Side-chain swaps in a nanobody designed against ribonuclease VapC

Target, ribonuclease VapC from Cyanophyceae: MSYLLDTNILTAILKKNEQITNKLEEVDFIGQEVFISRIAYYESKRGLIYANATRQLSELNEVCTNYKILFLDNLEIFERACEIHLDLKRRGNRLEDADILIAATAIAHGLILVSHDSDMQRVPGISLEDWLQTES

Starting nanobody binder, numbered sequentially like the target: DVQLVESGGGLVQPGGSLRLSCAASESIFSGRAMAWYRQGPGEQRELVAVITSKGRINYADSVKGRFTISRDNAKNMVYLLMSNLRPEDTAVYYCNRRNGTPWGQGTQVTVSS

Here is the predicted structure of the unmutated complex.
Amino acid sequence: MSYLLDTNILTAILKKNEQITNKLEEVDFIGQEVFISRIAYYESKRGLIYANATRQLSELNEVCTNYKILFLDNLEIFERACEIHLDLKRRGNRLEDADILIAATAIAHGLILVSHDSDMQRVPGISLEDWLQTES
Amino acid sequence: DVQLVESGGGLVQPGGSLRLSCAASESIFSGRAMAWYRQGPGEQRELVAVITSKGRINYADSVKGRFTISRDNAKNMVYLLMSNLRPEDTAVYYCNRRNGTPWGQGTQVTVSS
């Protein structure tokens, strides 16, 4: 019962989103772990550099110090990524390589991926939660 | 520089009391569940108590009814009031957010006659 954060969730953390902050505290309280993919760090950082968002770049580094980081250092991640890519291509679906690798990381480590990107639902075998769900 | 500072430990007789304090940086403390842990000689660090920013609390079974965790959100402080101390409570006590790094120096609590 541990989580991997996608790029859009990491962005929400940097913006001090209340839903994410409250959920993180609940997860902490019950002792569940939260991981950040180095790929999500890369995606977040390149966008902040493009926007010249120097304050948020500093905050990104701080957040990544406070959470455990997962790297692309396990062969199983790439095996899962290849399987995901083949399955999506055969079904006529597209997902960016970064998203495939993040999803593969979650599957290889047995983690629940936290993402607001509905395209992640296309990944076979993904455990997915959306902590930014809109209430109606 | 220093993100977590534990204090208030010492030598105490069985049945005695101590109050531990933890000063945390805002980046660790704000909006996060905070916890006390302890580590005895040759043992793994274990959870003692956890408290949310809204005051929801849980205790390890070994300390229920004897220890009280509290926090002061305005001062970024966490406290542990320990009562009816036993020799098995002897440990270095640490505070942190749950599953957090890095750790402070801790504060030694020794219960001995």

All structures and binding effects described here were predicted by computation, and none was measured.

1. A33Y, in the binder's CDR1, was predicted to be severely damaging. A33 had rested against target D28 and F29, whereas the mutant could not be placed reliably on the target. The tyrosine ring was probably too large for a space that suited a methyl group.

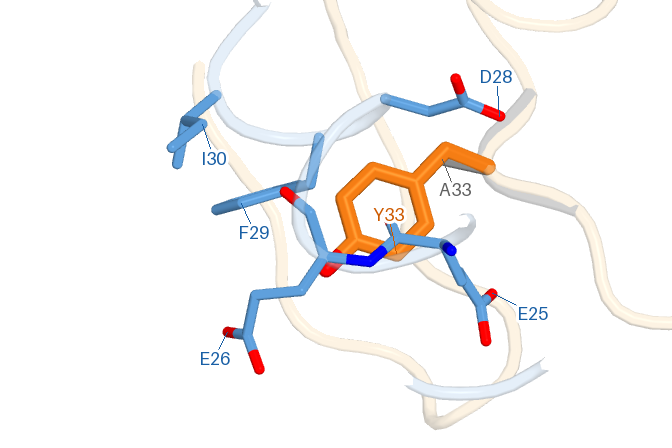
A33Y overlaid on the earlier pose near target D28 and F29, with the old side chain gray, the new one orange and target residues blue. Throughout, dashed lines are the polar contacts of just the one model drawn; only those that persist from model to model count as bonds in the text.

2. R32T in CDR1 and R97K in CDR3 together ranked far worse than the starting design. R32 had formed a salt bridge with target D28 and a hydrogen bond to Y67, while R97 had touched target N66 and hydrogen-bonded to its backbone. No dependable complex emerged. Threonine lacks arginine's reach and charge, and lysine offers fewer hydrogen-bond donors, so either swap may have been responsible.

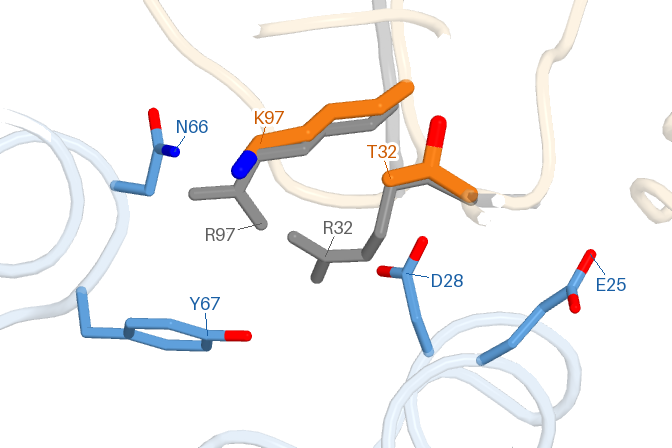
R32T and R97K with target D28, N66 and Y67.

3. With T52Y and R56H, both in CDR2, computed binding went down sharply. T52 had packed against target E25 and F29, and R56 had lain against F29 while pairing with target E26. The mutant's pose was uncertain. Crowding by the tyrosine was a plausible cause, but its effect could not be separated from the histidine's.

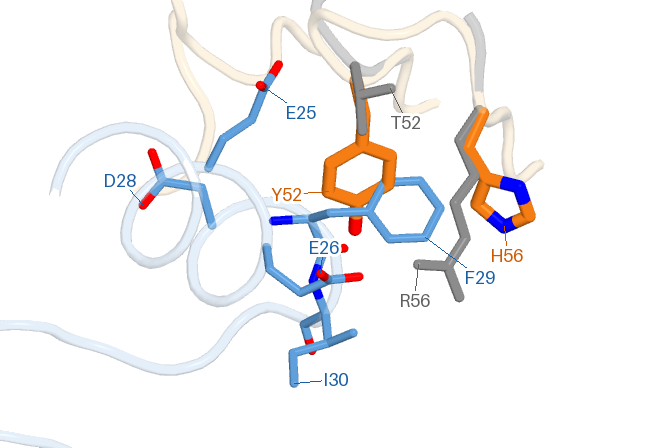
T52Y and R56H overlaid on the earlier pose near target E25, E26 and F29.

4. A33G was predicted to weaken binding. Glycine made a backbone hydrogen bond to target D28 but gave up alanine's packing on D28 and F29. Binder S53 also lost its hydrogen bonds to target E25, although T52 gained one. Together with mutant 1, this suggested that position 33 needed a small side chain to fill its space without crowding it.

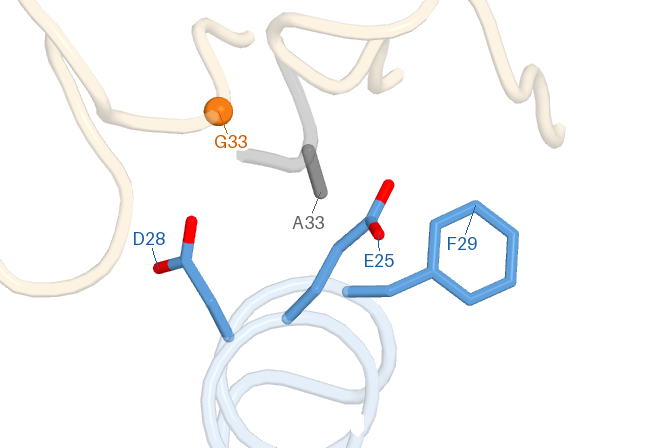
A33G with target E25, D28 and F29.

5. The combination of R32H and T52V ranked far worse than the running best, still the starting design. No trustworthy pose was found. Histidine is shorter than arginine and mostly neutral, making it a poor substitute in the salt bridge to target D28. Valine kept threonine's shape but removed a hydroxyl beside target E25. Either change could have mattered.

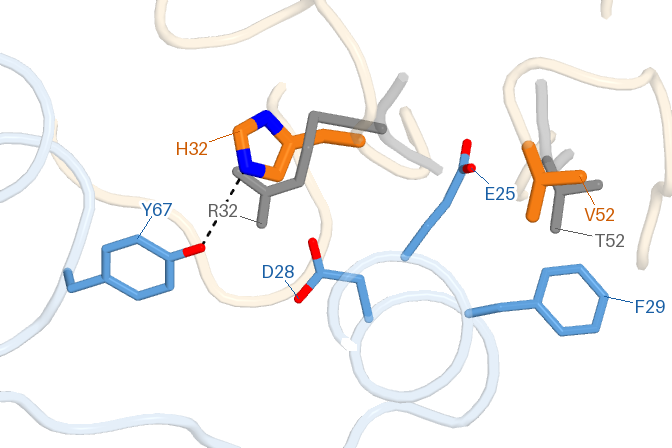
R32H and T52V with target E25, D28, F29 and Y67.

6. R32T paired with the CDR2 swap S53E was predicted to be highly damaging. The binding geometry was left unresolved. Besides removing the arginine that engaged target D28 and Y67, the pair put a carboxylate where serine had hydrogen-bonded to target E25, which probably invited charge repulsion.

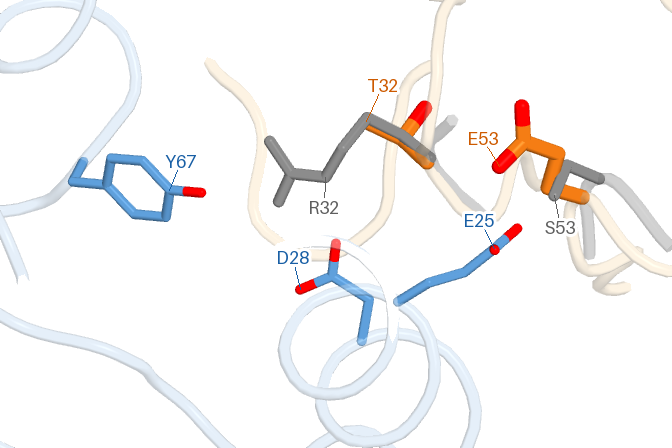
R32T and S53E overlaid on the earlier pose near target E25, D28 and Y67.

7. T101V, in CDR3, was predicted to strengthen binding, and the mutant became the running best. Threonine had only grazed target T65 and N66, whereas valine settled against N66, Y67 and K68. Replacing a hydroxyl with a methyl group apparently suited the nonpolar parts of these residues. Elsewhere, binder R32 gained packing on target L24, and A33 exchanged its contact with D28 for a backbone hydrogen bond to E25.

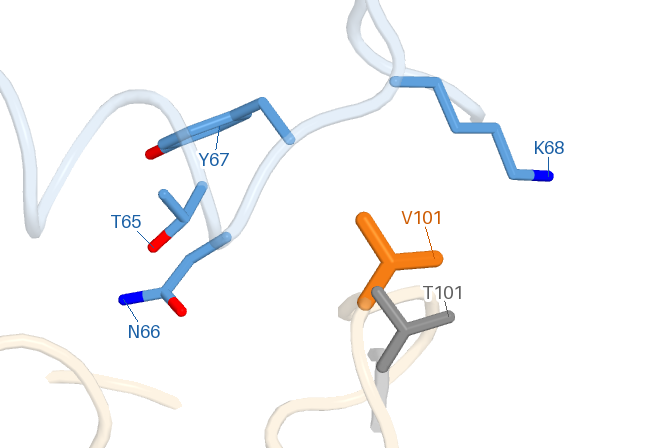
T101V with target T65, N66, Y67 and K68.

8. R56K and N58T in CDR2 were predicted to be tolerated, ranking about level with the running best, and were not kept. Both positions lay against target F29 before and after the swaps. By this stage R56 no longer paired with target E26, so lysine had no salt bridge to preserve.

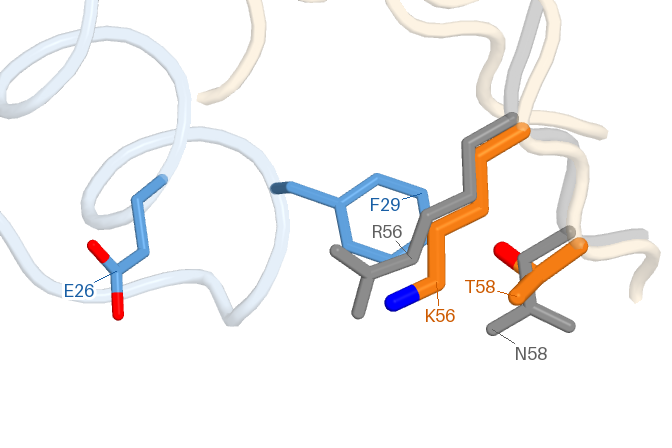
R56K and N58T with target E26 and F29.

9. Computed binding went down with N99S in CDR3. Asparagine had hydrogen-bonded to the backbone of target Q32, and the shorter serine bonded to D28 instead. Binder R97 lost a salt bridge it had acquired with D28, and both R97 and V101 lost their packing on target Y67. The change of partner may have drawn the loop out of a better arrangement.

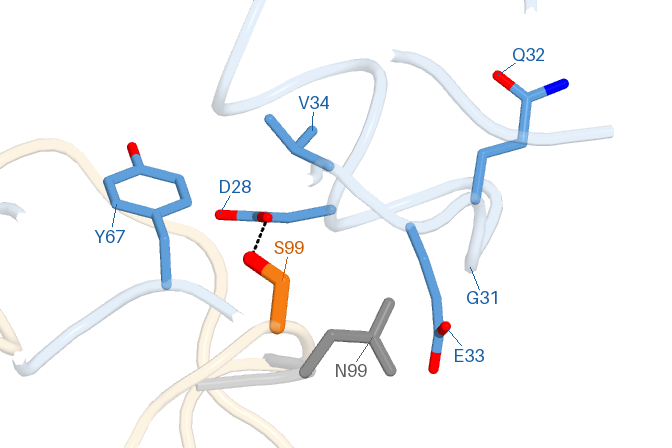
N99S with target D28, Q32 and Y67.

10. S30R in CDR1 and N58E in CDR2 were jointly predicted to be advantageous, and both joined T101V in the running best. Serine had made no lasting contact, but arginine reached target K16 and packed against it, presumably through its hydrocarbon stretch, since both are positive. Position 58 stayed against target F29. Binder S27 gained a hydrogen bond to target N66, while R97 lost its links to D28 and Y67. Neither swap could be credited alone.

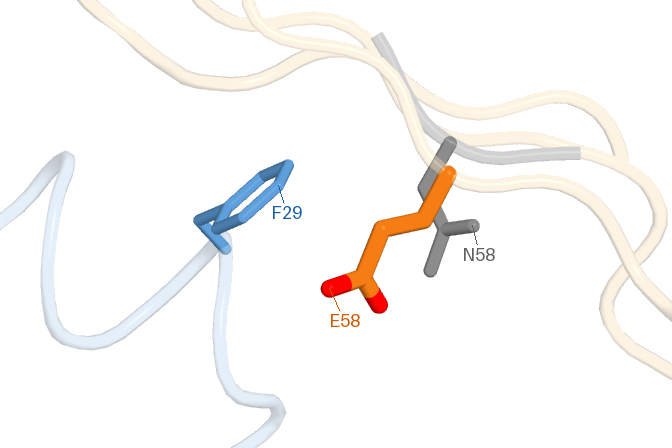
N58E with target F29.

11. V50A in CDR2 with V101P in CDR3 ranked far worse than the new running best. Alanine still touched target F29, but proline only brushed T65 and abandoned valine's packing on N66, Y67 and K68. Binder Q3 and S27 lost hydrogen bonds to target T65 and E62, respectively. Proline's rigid ring may have reshaped the loop, though the smaller residue at position 50 could also have contributed.

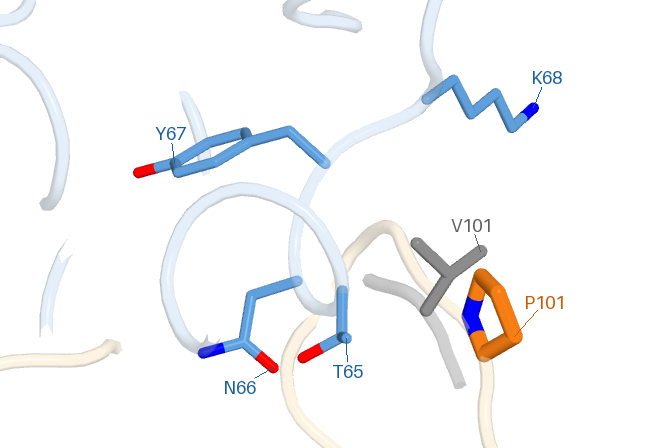
V101P with target T65, N66, Y67 and K68.

12. R32W with S53T was predicted to weaken binding greatly. No reliable pose remained to show what replaced R32's contacts with target L24, D28 and Y67, or S53's hydrogen bonds to E25. Tryptophan cannot form a salt bridge, and threonine adds a branch that might crowd E25. Every mutant lacking R32 had fared very poorly, although each carried a second swap.

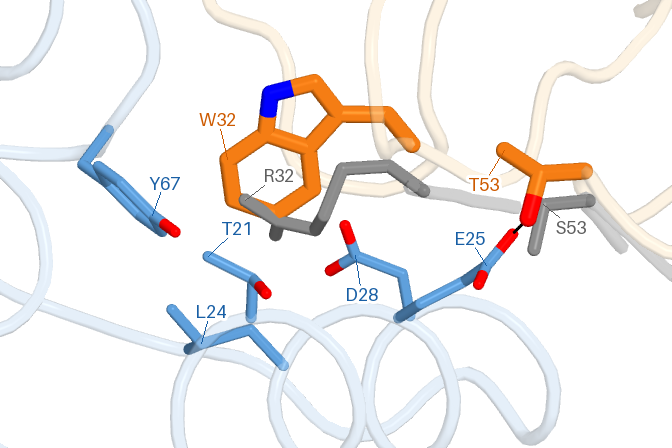
R32W and S53T with target L24, E25, D28 and Y67.

13. R56K alone left computed binding essentially unchanged and was not carried forward. Lysine lay against target F29 as arginine had. As in mutant 8, either long, positive side chain appeared adequate there.

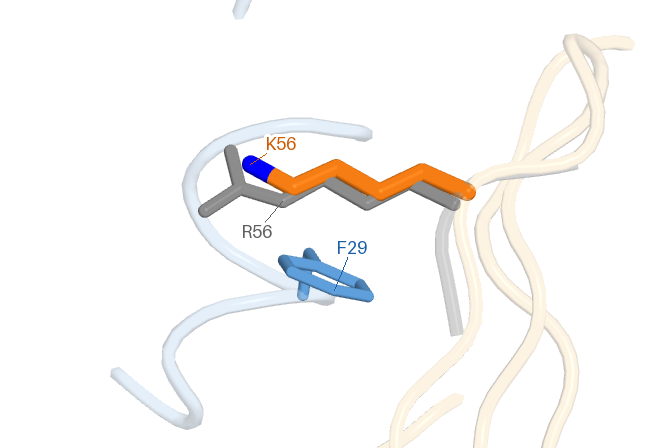
R56K with target F29.

14. For I28E, in CDR1, computed binding went down steeply. Isoleucine had packed on target N66, whereas glutamate found no stable partner. Binder Q3, R30 and R32 also lost contacts with target T65, K16 and L24, respectively. The hydrophobic side chain may therefore have held CDR1 in position as well as touching the target.

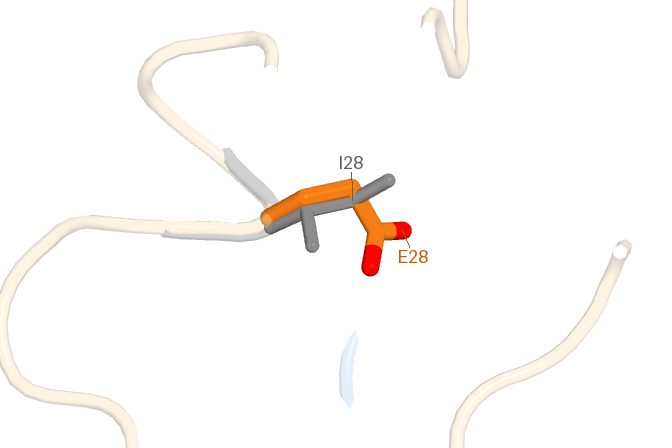
I28E, with the earlier binder overlaid on the new pose and no target residue near enough to be drawn.

15. R30N ranked worse than the running best. The shorter, neutral asparagine lost arginine's packing on target K16 and only skimmed T21. This single swap supported a role for R30, probably through its reach.

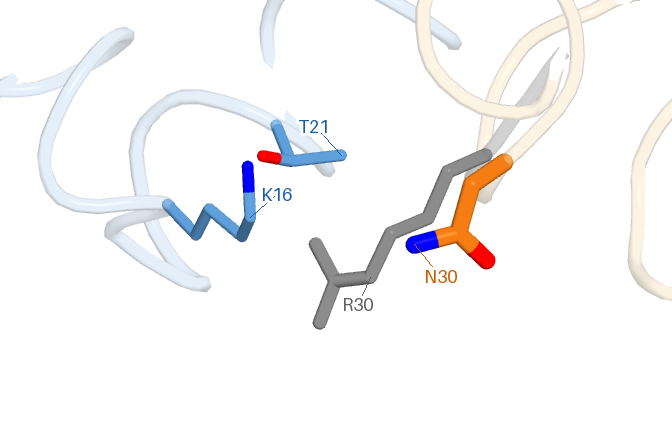
R30N with target K16 and T21.

16. V50P was predicted to be damaging. Proline touched target F29 just as valine had, so the contacts did not explain the result. Proline lacks a backbone amide hydrogen and may have strained the binder's strand at this position.

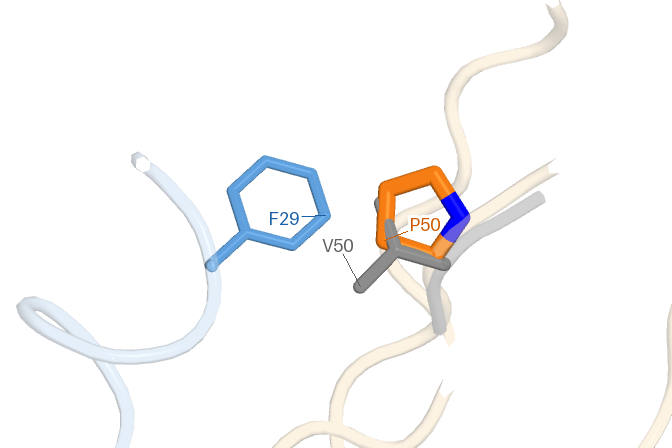
V50P with target F29.

17. E26K, in the binder's CDR1, was predicted to weaken binding. The glutamate had been in marginal contact with target K16, while lysine made no persistent contact, and binder R30 lost its packing on K16. Although binder R97 regained its salt bridge to target D28, reversing the charge near K16 and R30 probably made that region too positive.

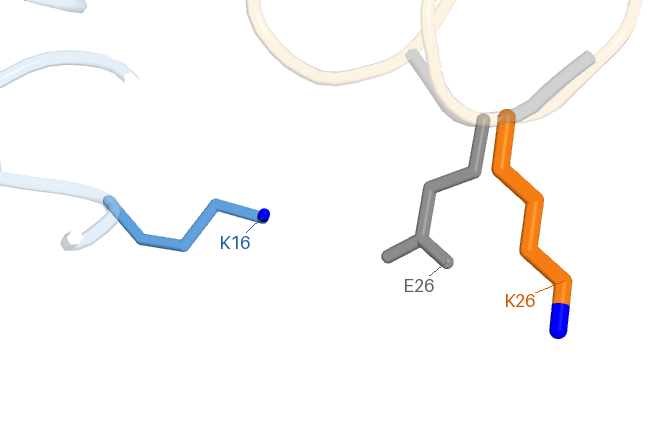
Binder E26K with target K16.

18. E58I with V101T ranked far worse than the running best. Isoleucine kept the contact with target F29. Threonine hydrogen-bonded to the backbone of target T65 and Y67 in place of valine's packing on N66, Y67 and K68, and binder Q3, S27 and R30 lost contacts too. The outcome agreed with the preference for valine seen in mutant 7, but E58I may have shared the cost.

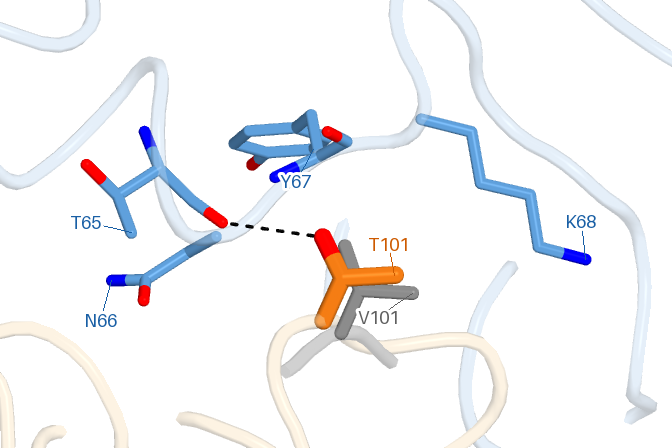
V101T with target T65, N66, Y67 and K68.

The best design overall was mutant 10, carrying S30R, N58E and T101V. It ranked far better than the starting design, and its interface was predicted with confidence.

Final sequence: DVQLVESGGGLVQPGGSLRLSCAASESIFRGRAMAWYRQGPGEQRELVAVITSKGRIEYADSVKGRFTISRDNAKNMVYLLMSNLRPEDTAVYYCNRRNGVPWGQGTQVTVSS

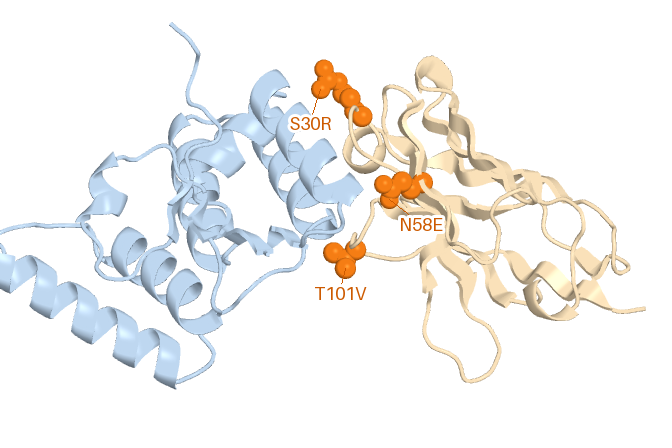
The final complex, with the target pale blue, the binder pale orange and the side chains that differ from the start as orange spheres.

Against this target, the predictions favored a binder that surrounded F29 and met the neighboring acids with positive or hydrogen-bonding groups. Binder A33, V50, T52, R56 and E58 lay against target F29, with alanine preferred at 33, valine at 50 and either arginine or lysine at 56. Binder R32 paired with target D28 and S53 hydrogen-bonded to E25, although neither was tested alone. In CDR3, R97, R98 and N99 bonded to the target backbone.

Around target N66, the predictions favored hydrophobic packing from binder I28 and V101, supported by hydrogen bonds from Q3 and S27. Near target K16, they favored the long arginine at binder position 30 and the glutamate at 26. They disfavored a bulky or absent side chain at 33, glutamate at 28, lysine at 26, proline at 50, shorter residues at 30 or 99, and every tested combination that removed R32.